# Tuning an antibody against a bacterial ferredoxin

The target is a bacterial ferredoxin, one of a family of small iron-sulfur electron carriers. The antibody Fv meets it at a site made mostly of helices and loops.

Target sequence: MAIDKVWRDDDINTCVACKICQSFAPRVFKVFDKMIVMPGVDYDKYENEIREAVESCPTGIIKIEHK

Starting Fv: VH: QVQLVQSGAEVKKPGSSVKVSCKASGGSLSNYILSWVRQAPGQGLEWMGWILLVSGIANYAQKFQGRVIITADESSNTAYMELNSLKSEDTAVYYCAKLDLADDDDDDDPGKLALSIWGQGTMVTVSS VL: DIVLTQTPLSLPVSLGDQASISCRSSQSLLHSSSYLRLHWYLQKPGQSPKLLIYKVSNRESGVPDRFSGSGSGTDFTLKISRVEAEDLGVYFCSQGSPKLRTTFGAGTKLELK

In silico complex, binder last:
Amino acid sequence: MAIDKVWRDDDINTCVACKICQSFAPRVFKVFDKMIVMPGVDYDKYENEIREAVESCPTGIIKIEHK
Amino acid sequence: QVQLVQSGAEVKKPGSSVKVSCKASGGSLSNYILSWVRQAPGQGLEWMGWILLVSGIANYAQKFQGRVIITADESSNTAYMELNSLKSEDTAVYYCAKLDLADDDDDDDPGKLALSIWGQGTMVTVSS
Amino acid sequence: DIVLTQTPLSLPVSLGDQASISCRSSQSLLHSSSYLRLHWYLQKPGQSPKLLIYKVSNRESGVPDRFSGSGSGTDFTLKISRVEAEDLGVYFCSQGSPKLRTTFGAGTKLELK
């Protein structure tokens, strides 16, 4: 399934800046004080890494939307 | 360089509990994930769980769910593994190990996602 | 959980031999970016395990180039081109996904004939 959107959902929980998502997909996720989703990324290129980051986020705040 | 120093060997009776400590030092500690792995004499490695040091969020292997409690004290950079209701088959060396994550200073390199640094091990002997 | 099956469990060698150790996973470890999270550890007698090879083929710092890793999908191999005495011990493969849950192979003991 092609990925249309990737975002941090702060309504679910708070990012703890653990860098797990960046460790899977550094071109998509960058952690400063909290994780941000990098703009202008072809998410389909990193689909597996994004899925692993979503599954592994300890607070479950990474969301994706399919095309 | 990160170092992991564990508490000393313990001899325990069946039915009791043990709490092993693992103190981390060096580097940035905000993104430490410490894993616990045990090894019975002459046997292989068995993963028990991990803890994210900064938050105290832990994940456990199914085999140990309900008997193991992994905790952290972020202020002392120490993780603890407590194993309850000890049996003779829990006799093992217990290791803590650091899971390598993305570096704060390296924007584009992923972490190894491997256990890159291991403590010296803590022998726990359970005998009557 | 993913099961890692190592063969052989015991590998007797003479010094200077080439050695080959296999690790087979119950599920494919492939990802679209070729990020394979299959790692190798060496545990020398009386010591803690040490990371040897990460992500299939990358040598950890200080690991001699006589060690090489390869493989994809379900089949992975660690090779030692010329075994030296300091290479003796037990080799474990591992993987750590999803949710960073680690599993280990049963180990391969590299020992002198």

Both the complexes and the binding outcomes described here are computed, not measured. Numbering runs sequentially along each chain.

At the center of the site, heavy I33, L101 and L113 and light L100 cover target I20, S23 and F24. Heavy L52 and I57 rest against target P58. Around them, salt bridges join heavy D104 to target K19, heavy D108 to target K30, and light R37 to target E52. This Fv begins as the current lead.

## The heavy-chain loops

Carrying heavy D104->N, the binder is predicted to attach about as firmly as before. The salt bridge to target K19 becomes a hydrogen bond, which suggests that a neutral polar partner serves this lysine adequately. A tie leaves the current lead unchanged.

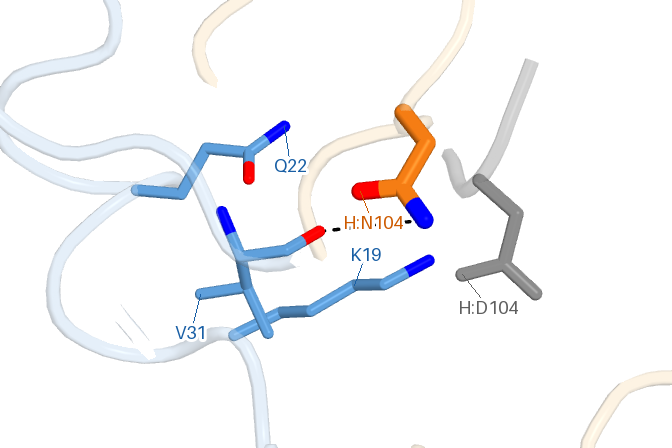
Heavy D104->N beside target K19 and Q22, with the old side chain gray, the new one orange and target residues blue. Throughout, dashed lines are the polar contacts of just the one model drawn; only those that persist from model to model count as bonds in the text.

Against the target, heavy N31->L + heavy L52->F + heavy I57->P + light K99->T makes for a worse predicted binder. Phenylalanine retains the contacts with target C18 and P58, but proline lets go of P58. Threonine hydrogen-bonds to target E52 and E55 instead of S56, and heavy A102 leaves target Q22 and S23. No single mutation can be blamed.

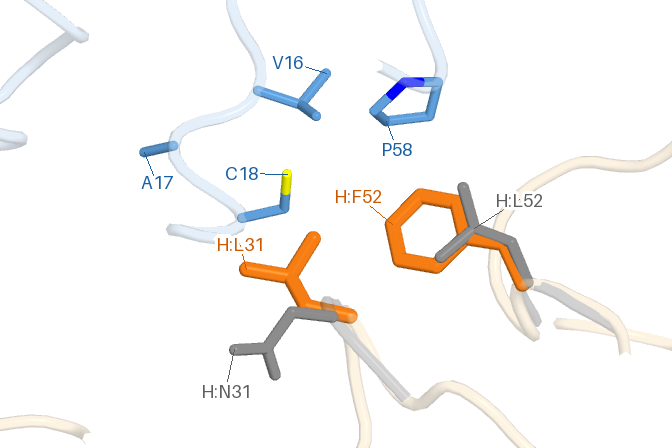
Heavy L52->F and N31->L near target V16, A17, C18 and P58, with the old binder laid onto the new pose.

On its own, the heavy N31->L mutant looks like a wash in the prediction. Asparagine only grazes target C18, and leucine only grazes target V16 through C18. Heavy A102 again loses its contacts, so that loss probably does not explain the previous design.

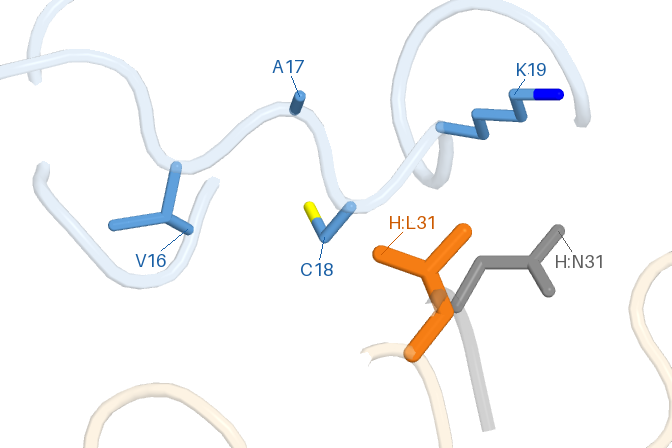
Heavy N31->L beside target V16, A17, C18 and K19.

With heavy D109->E in place, predicted binding is stronger than for the current lead, and the mutation is kept. Either acid merely brushes target P26, so the local contacts do not explain the gain. The benefit may be indirect: new hydrogen bonds link light H31 to target N48 and light R37 to the backbone of target S23.

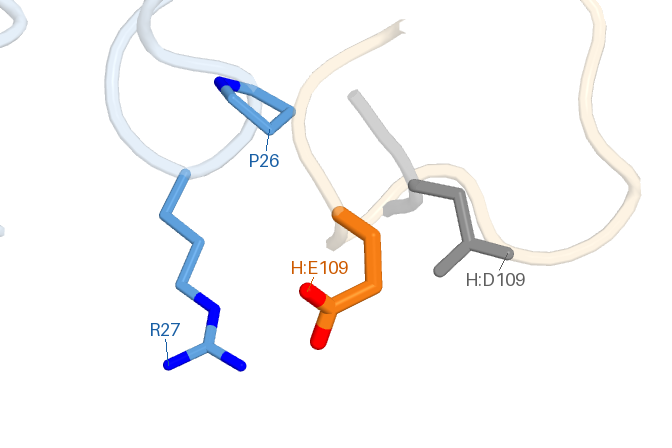
Heavy D109->E beside target P26 and R27.

## CDR-H2 and the tip of CDR-H3

Carrying heavy L52->P + heavy D103->A + heavy L113->F + light L30->I, the binder is expected to attach less firmly. Proline still meets target P58 but no longer reaches C18. Phenylalanine keeps leucine's partners, target S23 and F24, while the other mutated positions have little or no contact. Some heavy-chain packing appears, but both newly gained hydrogen bonds vanish, as does the one from the light K99 backbone to target S56.

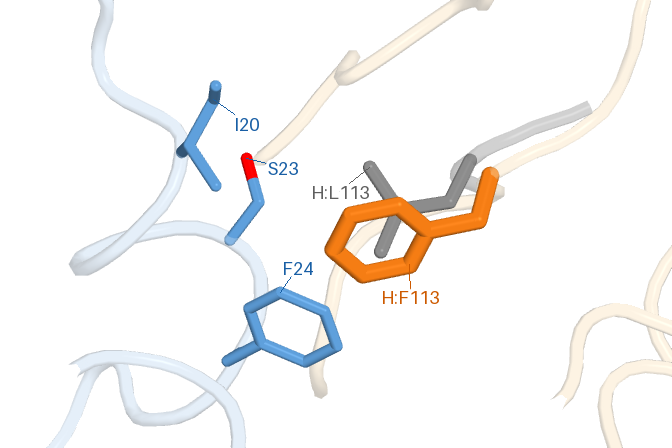
Heavy L113->F beside target I20, S23 and F24.

Heavy Y32->I + heavy S55->A + heavy D107->P makes for an essentially unchanged binder in the model. Heavy position 32 stays off the target, and alanine just reaches target V16. Proline gives up a backbone hydrogen bond to target K30, perhaps offset by new packing of heavy L101 against target K19 and S23.

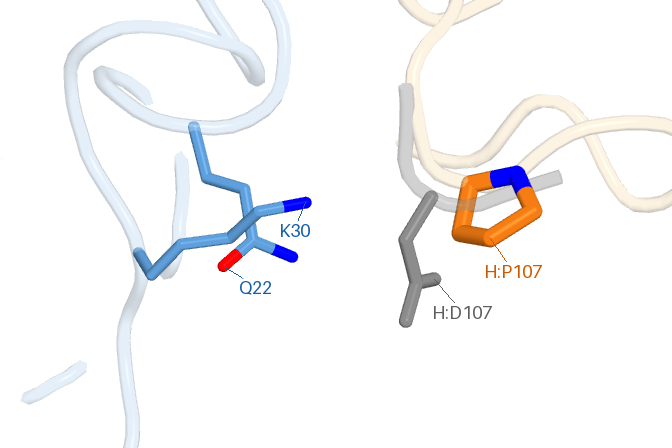
Heavy D107->P beside target Q22 and K30.

The heavy I57->E mutant looks like a step backward in predicted binding. Glutamate still lies against target P58, but a charged group is probably a poorer match for that nonpolar ring. Farther away, light R37 and K99 lose their hydrogen bonds to target S23 and S56.

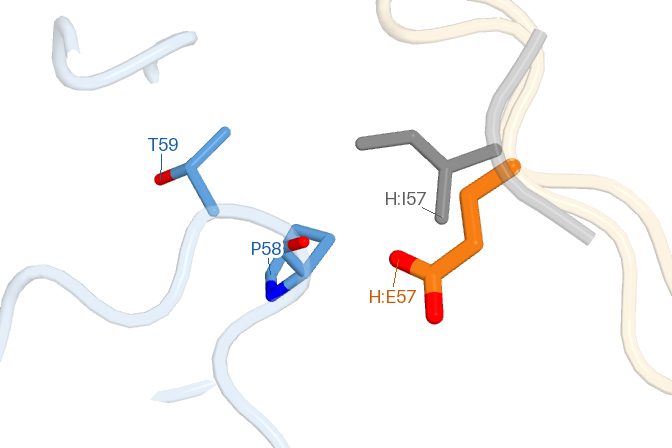
Heavy I57->E beside target P58 and T59.

With heavy I33->V + heavy D107->P + light L36->T + light T102->I in place, computed binding is stronger, and this design becomes the current lead. The smaller valine still covers target I20. This time proline preserves the backbone hydrogen bond to target K30, and it may stiffen the loop. Neither light position engages the target before or after, and no new contact explains the gain.

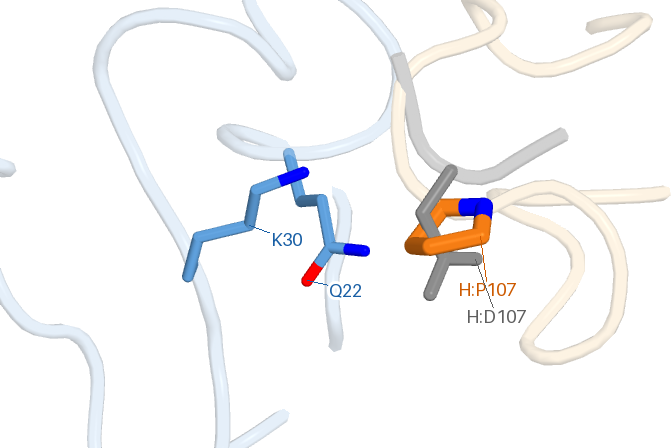
Heavy D107->P in this design, with target Q22 and K30.

Carrying heavy N31->Y + heavy L52->F + light K99->H, the binder is predicted to attach far less firmly. Heavy position 31 shifts from target C18 to A17, while phenylalanine keeps leucine's contacts. Histidine hydrogen-bonds to target E55, but the backbone bond to S56 is gone. The bulky rings may fit poorly, though their effects cannot be separated.

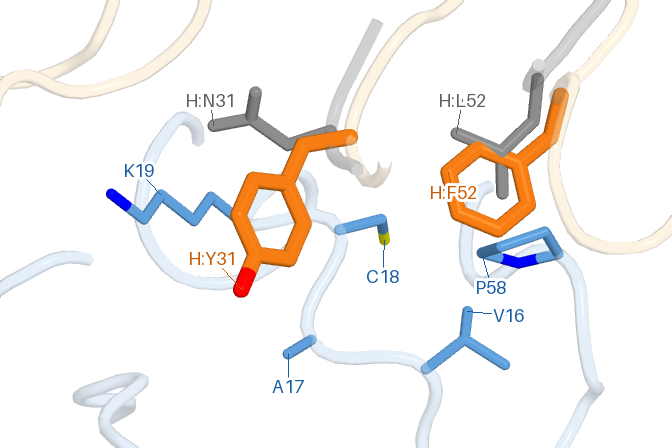
Heavy L52->F and N31->Y near target A17, C18 and P58.

## CDR-L3 and the nonpolar center

Against the target, heavy S55->A + light G96->V + light K99->A makes for a better predicted binder, and all three mutations are carried forward. Heavy A55 now settles against target V16, taking over from heavy V54. Light A99 sheds lysine's contact with target E55 but keeps the backbone bond to S56, suggesting that the long side chain is dispensable. Light P98 gains packing with target E52, and light position 96 remains out of contact. The credit belongs to the set.

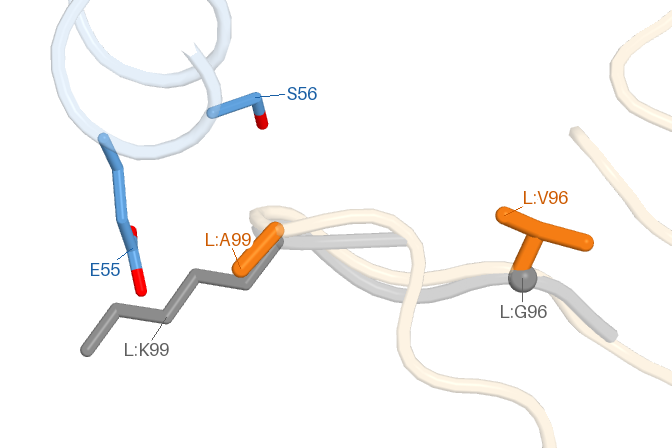
Light K99->A and G96->V, with target E55 and S56.

The heavy N31->Y + heavy D104->Y + heavy L113->I + light L100->N mutant looks like a large step backward in the model. Heavy Y31 lies along target V16 through C18, and isoleucine still meets target S23 and F24. However, heavy Y104 abandons the salt bridge to target K19, and light N100 only skims target I20 and F24, which leucine covered. Either loss could be costly.

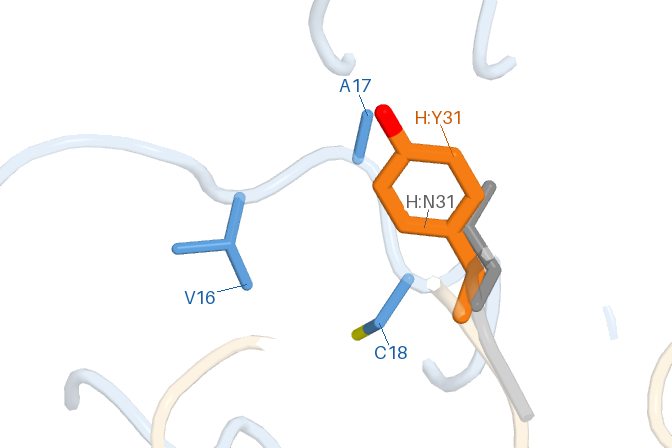
Heavy N31->Y beside target V16, A17 and C18.

With heavy L101->I + light S32->G + light S33->T + light L100->K in place, predicted binding is far weaker than for the current lead. Isoleucine keeps target I20 and adds K19 and S23. Glycine stays peripheral, while threonine still bonds to target E49 and reaches K45. Lysine bonds to the target S56 backbone but loses F24. Bringing a charge to this nonpolar patch plausibly outweighs the added contacts.

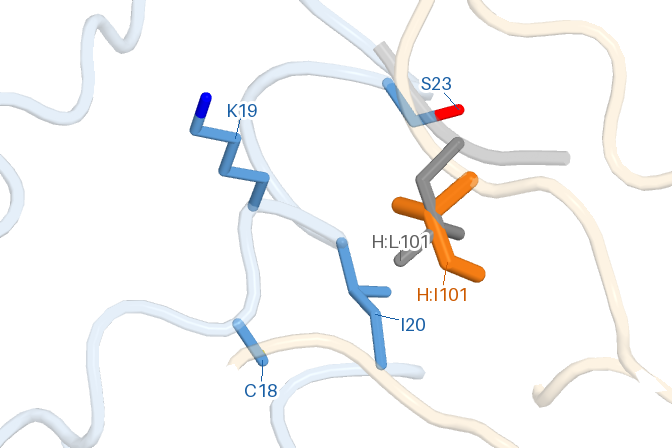
Heavy L101->I beside target C18, K19, I20 and S23.

## The rim and CDR-L1

Carrying heavy S30->D, the binder is expected to attach with about equal firmness. Neither residue holds a contact with the target, and a new hydrogen bond from light S34 to target E49 brings no evident benefit.

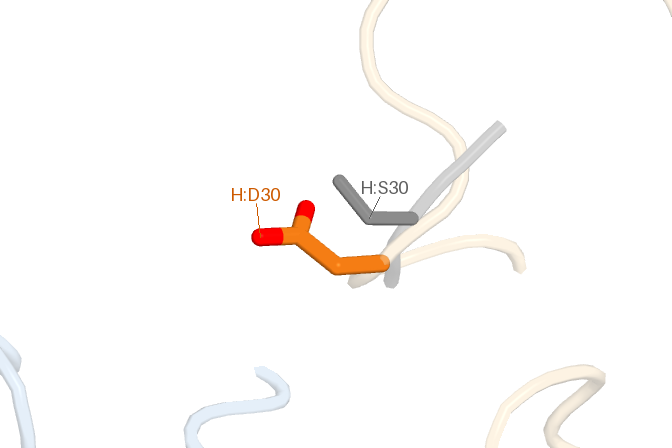
Heavy S30->D, with no target residue near enough to draw.

Against the target, heavy D108->Q + heavy L113->S + light R37->Y makes for a far worse predicted binder. Glutamine trades the salt bridge with target K30 for hydrogen bonds to R27. Tyrosine stays against target F24 but cannot replace arginine's salt bridge to E52. The small, polar serine loses target F24 and hardly reaches S23, so charge pairing and nonpolar packing suffer together.

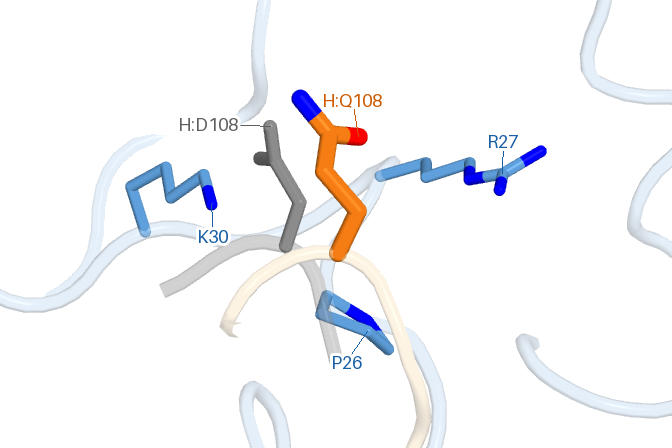
Heavy D108->Q beside target P26, R27 and K30.

The heavy L101->S + light S32->T + light Y35->R mutant looks like a step backward in computed binding. Serine hydrogen-bonds to target C18 and S23 but leaves I20, and threonine loses faint contacts with target N48 and E49. Arginine exchanges a bond to the target F24 backbone for salt bridges to E49 and E52. These polar gains apparently fail to repay the lost packing, some of it in CDR-H2.

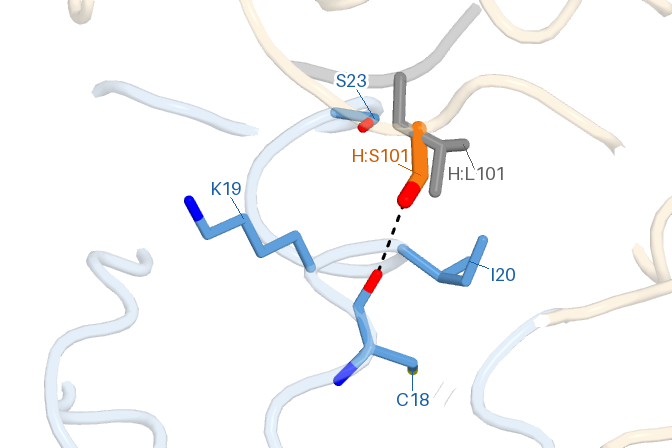
Heavy L101->S beside target C18, K19, I20 and S23.

## The whole interface

The best design carries heavy I33->V + S55->A + D107->P + D109->E and light L36->T + G96->V + K99->A + T102->I. It is predicted to bind far better than the starting Fv, and its interface is modeled with confidence.

Final Fv: VH: QVQLVQSGAEVKKPGSSVKVSCKASGGSLSNYVLSWVRQAPGQGLEWMGWILLVAGIANYAQKFQGRVIITADESSNTAYMELNSLKSEDTAVYYCAKLDLADDDDPDEPGKLALSIWGQGTMVTVSS VL: DIVLTQTPLSLPVSLGDQASISCRSSQSLLHSSSYTRLHWYLQKPGQSPKLLIYKVSNRESGVPDRFSGSGSGTDFTLKISRVEAEDLGVYFCSQVSPALRITFGAGTKLELK

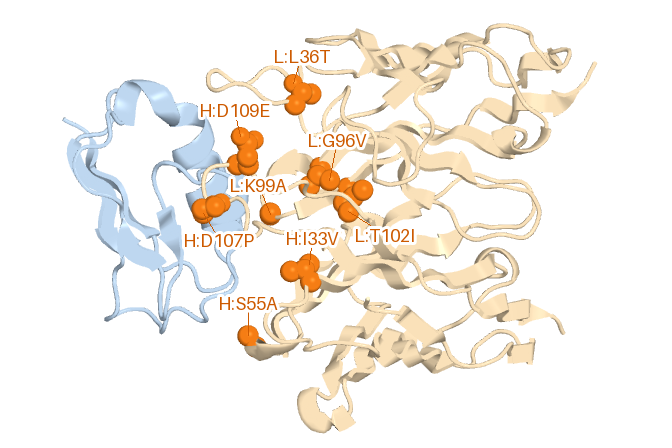
The final complex, with the target pale blue, the binder pale orange and the mutated side chains as orange spheres.

The predictions favor aliphatic side chains over target I20 and F24: valine or isoleucine at heavy 33, and leucine at heavy 101, heavy 113 and light 100. Every design that replaces one of these leucines fares worse, although always alongside other mutations. Target V16, C18 and P58 likewise appear to suit the nonpolar heavy A55, L52 and I57.

Around that center, the favored designs pair light R37 with target E52 and heavy D108 with target K30, while target K19 accepts aspartate or asparagine at heavy 104. Alanine suffices at light 99, whose backbone bond to target S56 is missing only in designs predicted to be weaker.

The models argue against glutamate at heavy 57 and, less directly, against polar residues in the center or phenylalanine and proline at heavy 52. They favor preserving the central packing and making modest changes around it.